Designing a minibinder against spermidine acetyltransferase

Spermidine acetyltransferase is a bacterial enzyme that acetylates polyamines. The site considered here is largely helical, with neighbouring strands and loops, and mixes nonpolar and charged side chains.

Target sequence: MTIALREINRDNWRECIRLQVAPEQEHFVASNVYSLAQAKAQPECVPLAVYANAQMVGFVMYALDADEHKYWIYRLMIAAPFQGQGYGRAAMQEVLELLRDKPDCLEVVISYETDNTAAARLYASVGFCATGEIIDGEVVARLRLTP

Starting design, a 79-residue minibinder: SEEEEKEKLEKELEAKLEKIADKVLTDDPKSDKQFRKQFLKFEKDAKKVLEGYIDKLSSDDIKEVMINAFVSVYKRKAQ

Backbone model:
């Protein structure tokens, strides 16, 4: 089983906007409709579909943040039917590998709601460290990419 | 034709949604959180307009028109 990150295009974007987390998770994750609107409005955003083989299972978006001049992962979601299978961790590992290949990416930043313990646990497991920073009510965590 | 009727409905909806987006985007947001706040307000304010199209356009088509309308107005105001 292989996790791949693929471009969102005219052939798959409708499938992407249909992906939903569980109803109780909706307040933690921006909808894919909003995320694709953001990516279309803000060209620094790079939206990607997460595939498990031929099946779209999730969405991730990263950007070179204009204010901080650091790469941020703005969004990561796995659709409810596909959760609990390690896809979120594998998707995170794939996007980190992609970012590691960028010569100007020495650090990756992510944020999450303080009560989103699943996100906190996932991000810590791949090496993000919470810094004590709070931005707009969210915990900020950082991962330094080494050669 | 059915494609001509769909296109007419989508253009009609897009125009109505652009008017709503124009009112929402009067603030000057710069952060990811402000973009999200404005888009969520746009979705909320658009709800009544969308009710007139739920039986005429698919959910996917409505979402596409919403994205295009909001982004079009955002780009004009960001210049």
């Amino acid at each position: 089983m292989t996790i791949a990150l693929r471009e969102i295009n005219r052939d798959n974007w409708r499938e992407c906007i249909r992906l939903q987390v569980a109803p109780e998770q909706e307040h933690f994750v921006a909808s894919n409709v909003y995320s694709l609107a953001q990516a279309k409005a803000q060209p620094e955003c790079v939206p990607l579909a997460v595939y498990a083989n031929a099946q779209m299972v999730g969405f991730v978006m990263y950007a070179l943040d204009a204010d901080e001049h650091k790469y941020w992962i703005y969004r990561l979601m796995i659709a409810a039917p596909f959760q609990g299978q390690g896809y979120g961790r594998a998707a995170m590992q794939e996007v980190l590998e992609l970012l590691r290949d960028k010569p100007d990416c020495l650090e990756v930043v992510i944020s999450y709601e303080t009560d989103n313990t699943a996100a906190a646990r996932l991000y810590a497991s791949v090496g993000f460290c919470a810094t004590g920073e709070i931005i707009d009510g969210e915990v900020v965590a950082r991962l330094r990419l080494t050669p | 034709s059915e494609e001509e009727e769909k296109e007419k409905l989508e253009k009609e909806l897009e125009a109505k949604l652009e008017k709503i987006a124009d009112k929402v985007l009067t603030d000057d947001p710069k952060s990811d959180k402000q973009f999200r706040k404005q888009f969520l307000k746009f979705e909320k304010d658009a709800k009544k307009v969308l009710e007139g199209y739920i039986d005429k356009l698919s959910s996917d088509d409505i979402k596409e028109v919403m994205i295009n309308a909001f982004v079009s107005v955002y780009k004009r105001k960001a210049q």

The binder's second and third helices lie against the target helix running from Val33 to Ala41. Each variant is made from the current lead and compared with it. All structures and binding effects here are computed rather than measured, so they may be mistaken.

1. What do F35Y, F39Y and I67L do together? The variant ranks far lower. In the starting binder, Phe35 and Phe39 of helix 2 and Ile67 of helix 3 cover the target around Ala37. The variant cannot be placed reliably. New hydroxyls may suit this mostly nonpolar patch poorly, but no substitution can be singled out.

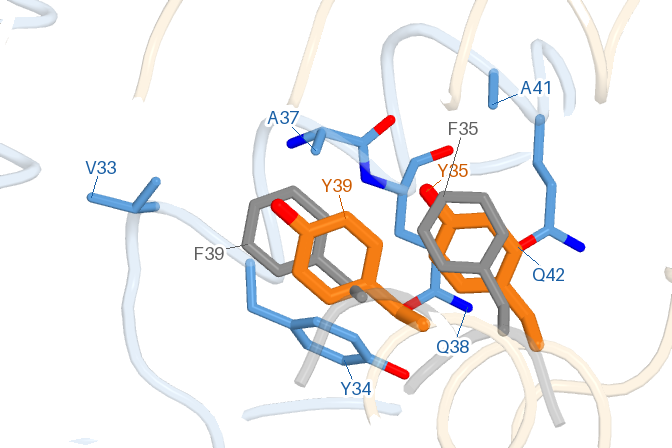
F35Y and F39Y, with old side chains gray, new ones orange, and target residues including Val33, Tyr34 and Ala37 blue. Here and below, any dashes link polar atoms that lie close in one sampled model; the discussion ignores those that don't recur across predictions.

2. How does D61Y fare? It is predicted to bind worse. Binder Asp61, on helix 3, forms a salt bridge with target Arg14. Tyrosine's contacts are uncertain, but it lacks the charge for that pairing.

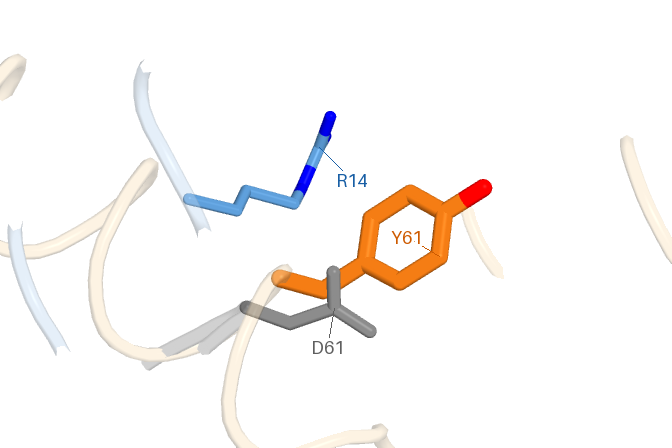
D61Y beside target Arg14.

3. What about D61E? Predicted affinity falls. Glutamate keeps the charge, yet the model finds no dependable arrangement on the target. Taken with D61Y, this suggests that pairing with target Arg14 calls for aspartate's shorter reach as well as its charge.

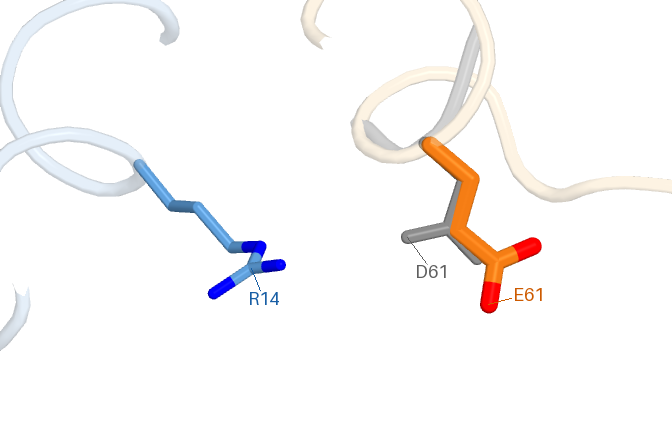
D61E with target Arg14.

4. What follows from K33Y, F35M and Y74W? The combination ranks lower. In the current lead, binder Lys33 touches target Asp136, while binder Phe35 and Tyr74 both meet target Ala41. The new contacts are unresolved, and the three effects cannot be separated.

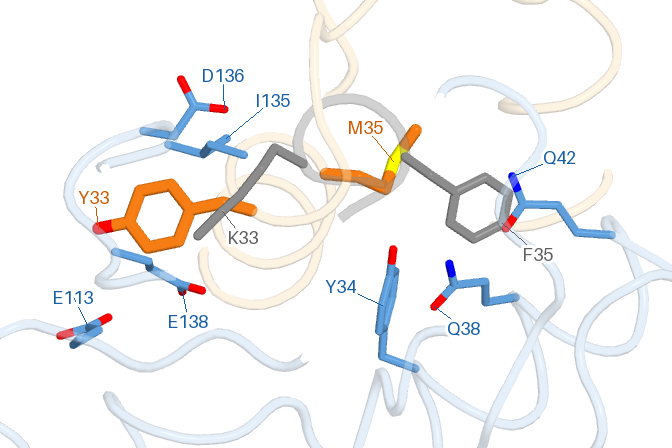
F35M and K33Y with target residues including Tyr34, Gln38, Glu113 and Asp136.

5. How do R36Y, D61K and K75P affect the design? It is predicted to bind far worse. Originally, binder Arg36 contacts target Tyr34, and binder Lys75 only grazes target Lys40 and Ala41. The variant's placement is uncertain. Lysine at 61 may repel target Arg14, and proline may disrupt helix 3, though neither is tested alone.

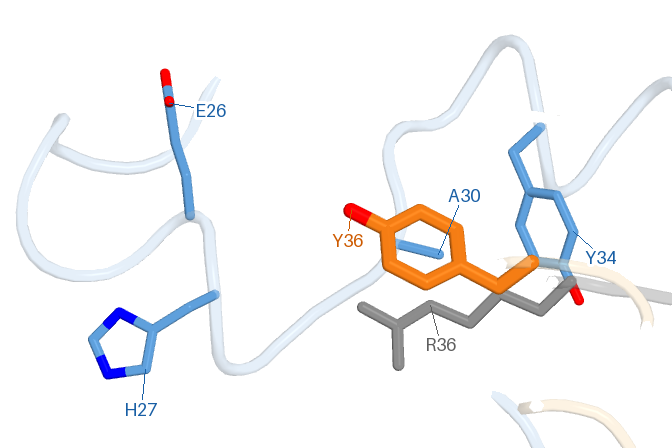
R36Y with target Glu26, His27, Ala30 and Tyr34.

6. What happens with K33H, D60N and E64H? Predicted affinity drops. Binder Asp60 and Glu64 form salt bridges with target Arg18 and Arg14 respectively, and binder Lys33 lies against target Asp136. All three charges are largely removed and no reliable complex emerges, leaving the cause open.

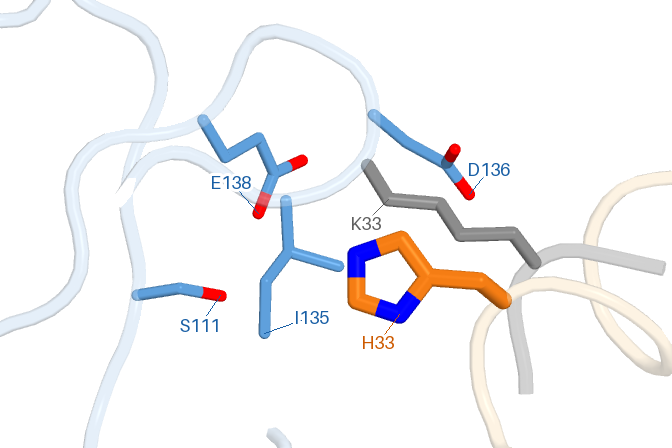
K33H near target Ser111, Ile135, Asp136 and Glu138.

7. What does E64N do alone? This variant ranks lower. Binder Glu64 rests against target Trp13 and pairs with target Arg14. Asparagine's contacts cannot be assigned, so it is unclear whether the cost comes from removing glutamate or adding asparagine.

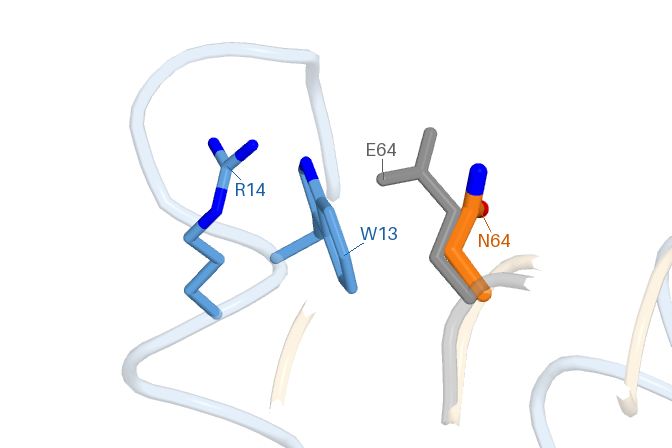
E64N beside target Trp13 and Arg14.

8. How does F35I compare? It is predicted to bind worse. Binder Phe35 spreads across target Tyr34, Ala37, Gln38 and Ala41, whereas the variant has no settled placement. Isoleucine branches close to the backbone, which may fit awkwardly between these helices.

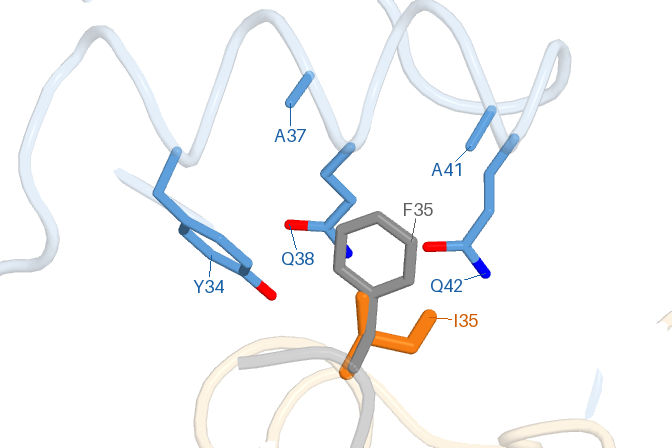
F35I facing target Tyr34, Ala37, Gln38 and Ala41.

9. And F35L? Predicted affinity rises, and this variant becomes the current lead. Leu35 keeps only the contact with target Tyr34, and binder Phe39 leaves target Ala37. However, binder Lys33 gains a salt bridge to target Glu113 and a hydrogen bond to the backbone of target Asp136, while binder Arg36 reaches target Ala30. Leucine, smaller than phenylalanine and branched farther out than isoleucine, may let helix 2 settle more favorably.

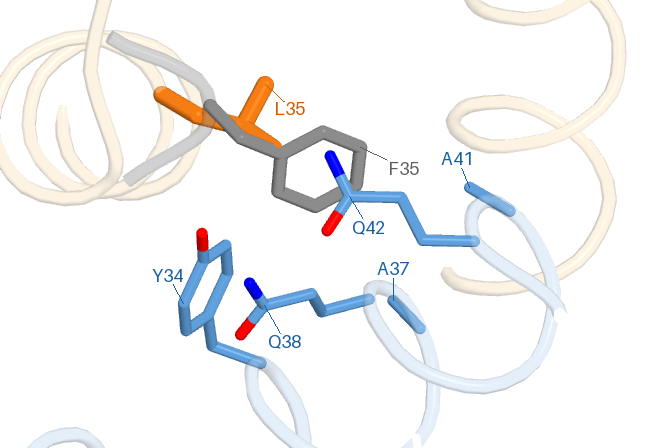
F35L facing target Tyr34, Ala37, Gln38 and Ala41.

10. What is the effect of E43V? The design ranks much lower. Binder Glu43, on helix 2, has no lasting target contact, and the variant cannot be positioned with confidence. Contacts do not explain the result, though valine's weak helix preference might.

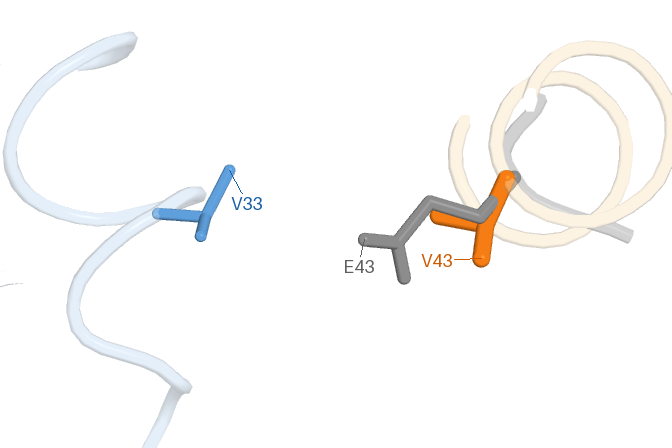
E43V near target Val33, with the variant overlaid on the earlier design's position.

11. What comes of D32R, R36Y and V71A? The variant is predicted to bind better, and all three are carried forward. Binder Asp32 had hydrogen bonds to target Tyr34 and Gln38 and a salt bridge to target Arg75. Arg32 instead lies against target Trp72 and Tyr74, whose rings may suit its flat, positive tip. Binder Tyr36 still meets target Ala30 and Tyr34 but loses arginine's hydrogen bonds to the backbone of target Glu26 and Val29. Binder Ala71 keeps target Lys40 and Ala41 but releases Ala37, which binder Phe39 regains. Elsewhere, binder Ile67 reaches target Leu36, and binder Lys6 nears the similarly charged target Arg14. The credit belongs to the set.

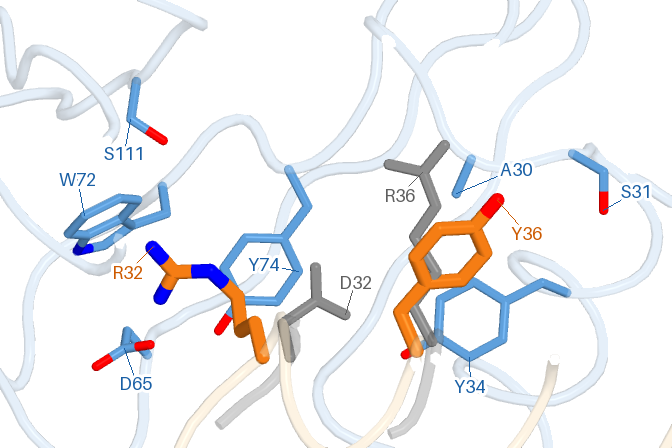
D32R and R36Y with target residues including Ala30, Tyr34, Asp65, Trp72 and Tyr74.

12. What does the reversal L35F do now? Predicted affinity falls sharply. Binder Leu35 sits against target Tyr34, and restoring the ring leaves no trustworthy complex. Leucine is preferred in both backgrounds, perhaps because phenylalanine is too bulky.

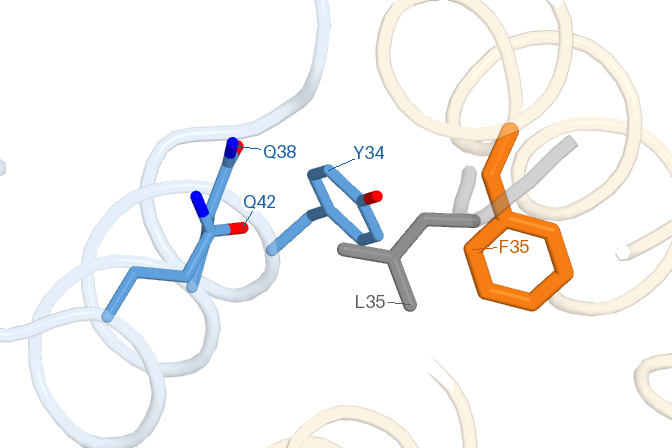
L35F with target Tyr34, Gln38 and Gln42.

13. How does E64G fare? It ranks far higher and becomes the current lead. Glu64's salt bridge to target Arg14 disappears, as does one from binder Asp60 to the same arginine, and Gly64 only brushes target Trp13. These losses do not explain the gain. Since asparagine ranked lower here, albeit in an earlier background, the benefit may come from having no side chain beside Trp13.

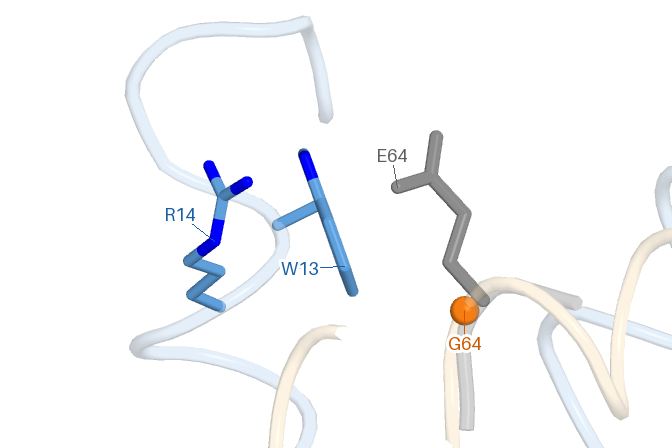
E64G beside target Trp13 and Arg14.

14. What happens with I54S? The variant is predicted to bind much worse. Neither side chain at this binder loop position holds a target contact, although binder Phe70 newly meets target Ala37. Isoleucine may provide nonpolar support within the binder that serine cannot.

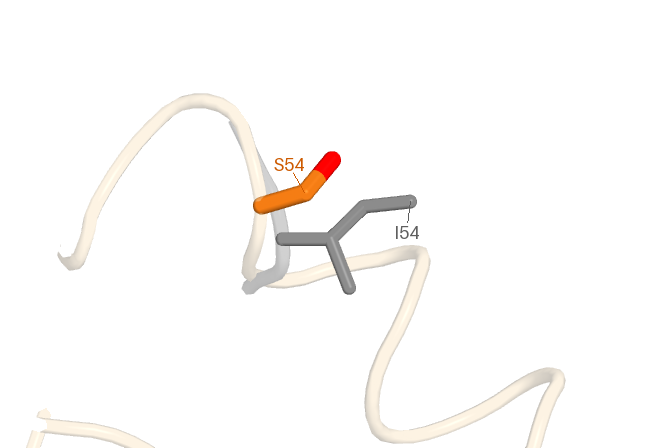
I54S, with no target residue close enough to draw.

15. What about A46S? Predicted affinity falls steeply. Neither residue at this helix 2 position steadily touches the target. Binder Arg32 loses target Tyr74, binder Lys6 leaves target Arg14, and binder Phe70 gains target Tyr34 and Ala37. The hydroxyl may disturb how the binder's helices fit together.

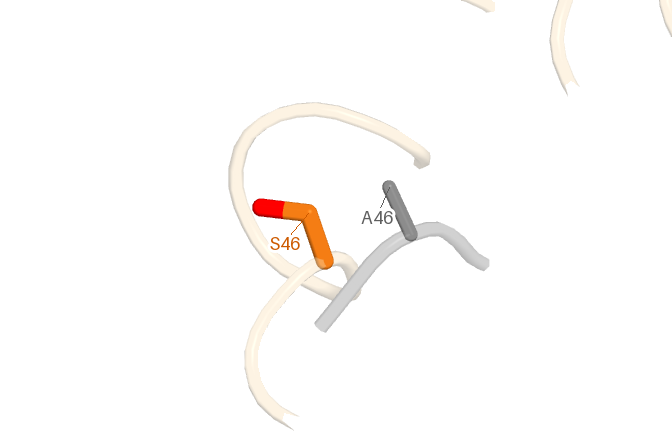
A46S, with the old binder overlaid on the new position and no target residue near enough to draw.

16. How does E51A compare? It ranks about the same, and the current lead stays. Neither glutamate nor alanine maintains a target contact from this part of helix 2, so the charge appears dispensable.

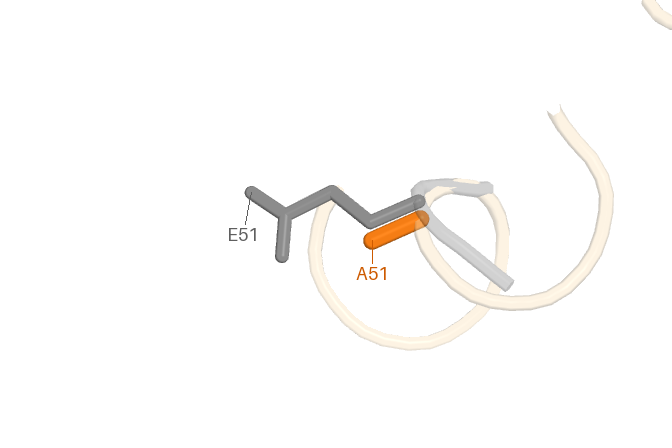
E51A, with no target residue within drawing range.

17. What does K33N do? Predicted affinity is essentially unchanged, and Lys33 is retained. Asparagine still touches target Asp136 but loses the hydrogen bond to its backbone and the salt bridges to target Glu113 and Glu138. Those bonds may add little because water competes for the same groups.

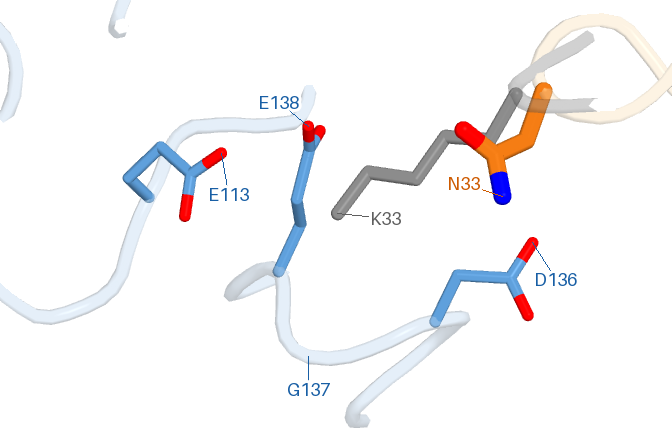
K33N with target Glu113, Asp136, Gly137 and Glu138.

The best design overall is variant 13, carrying D32R, F35L, R36Y, E64G and V71A. It is predicted to bind far better than the starting design, and its interface is modelled with confidence.

Final sequence: SEEEEKEKLEKELEAKLEKIADKVLTDDPKSRKQLYKQFLKFEKDAKKVLEGYIDKLSSDDIKGVMINAFASVYKRKAQ

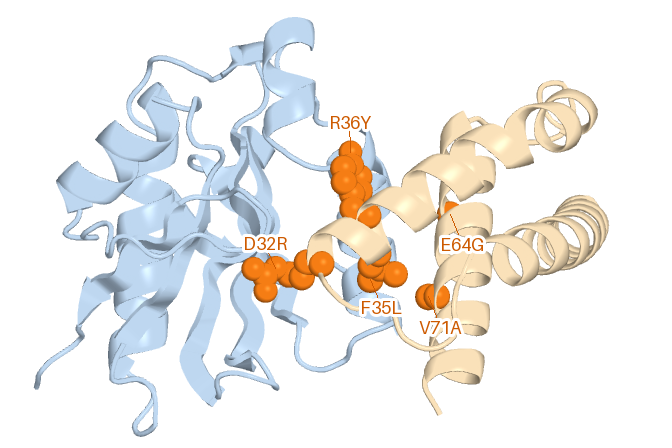
The final complex, with the target pale blue, the binder pale orange and side chains that differ from the start as orange spheres.

The predictions favor a binder that covers the target helix from Val33 to Ala41 with nonpolar and aromatic side chains: Leu35, Tyr36, Phe39, Ile67, Ala71 and Tyr74. Leucine at 35 has direct support over phenylalanine and isoleucine. Tyr36 and Ala71 are supported only jointly with Arg32, which in the final model lies against target Trp72 and Tyr74 and pairs with target Asp65.

Near target Trp13, Arg14 and Arg18, the predictions favor aspartate at binder position 61 and glycine at 64, with binder Asp60 also supplying a salt bridge. They argue against tyrosine or glutamate at 61 and asparagine at 64, while lysine and asparagine serve about equally at 33. Away from the interface, they favor keeping binder Glu43, Ala46 and Ile54, and avoiding valine at 43 or serine at 46 and 54.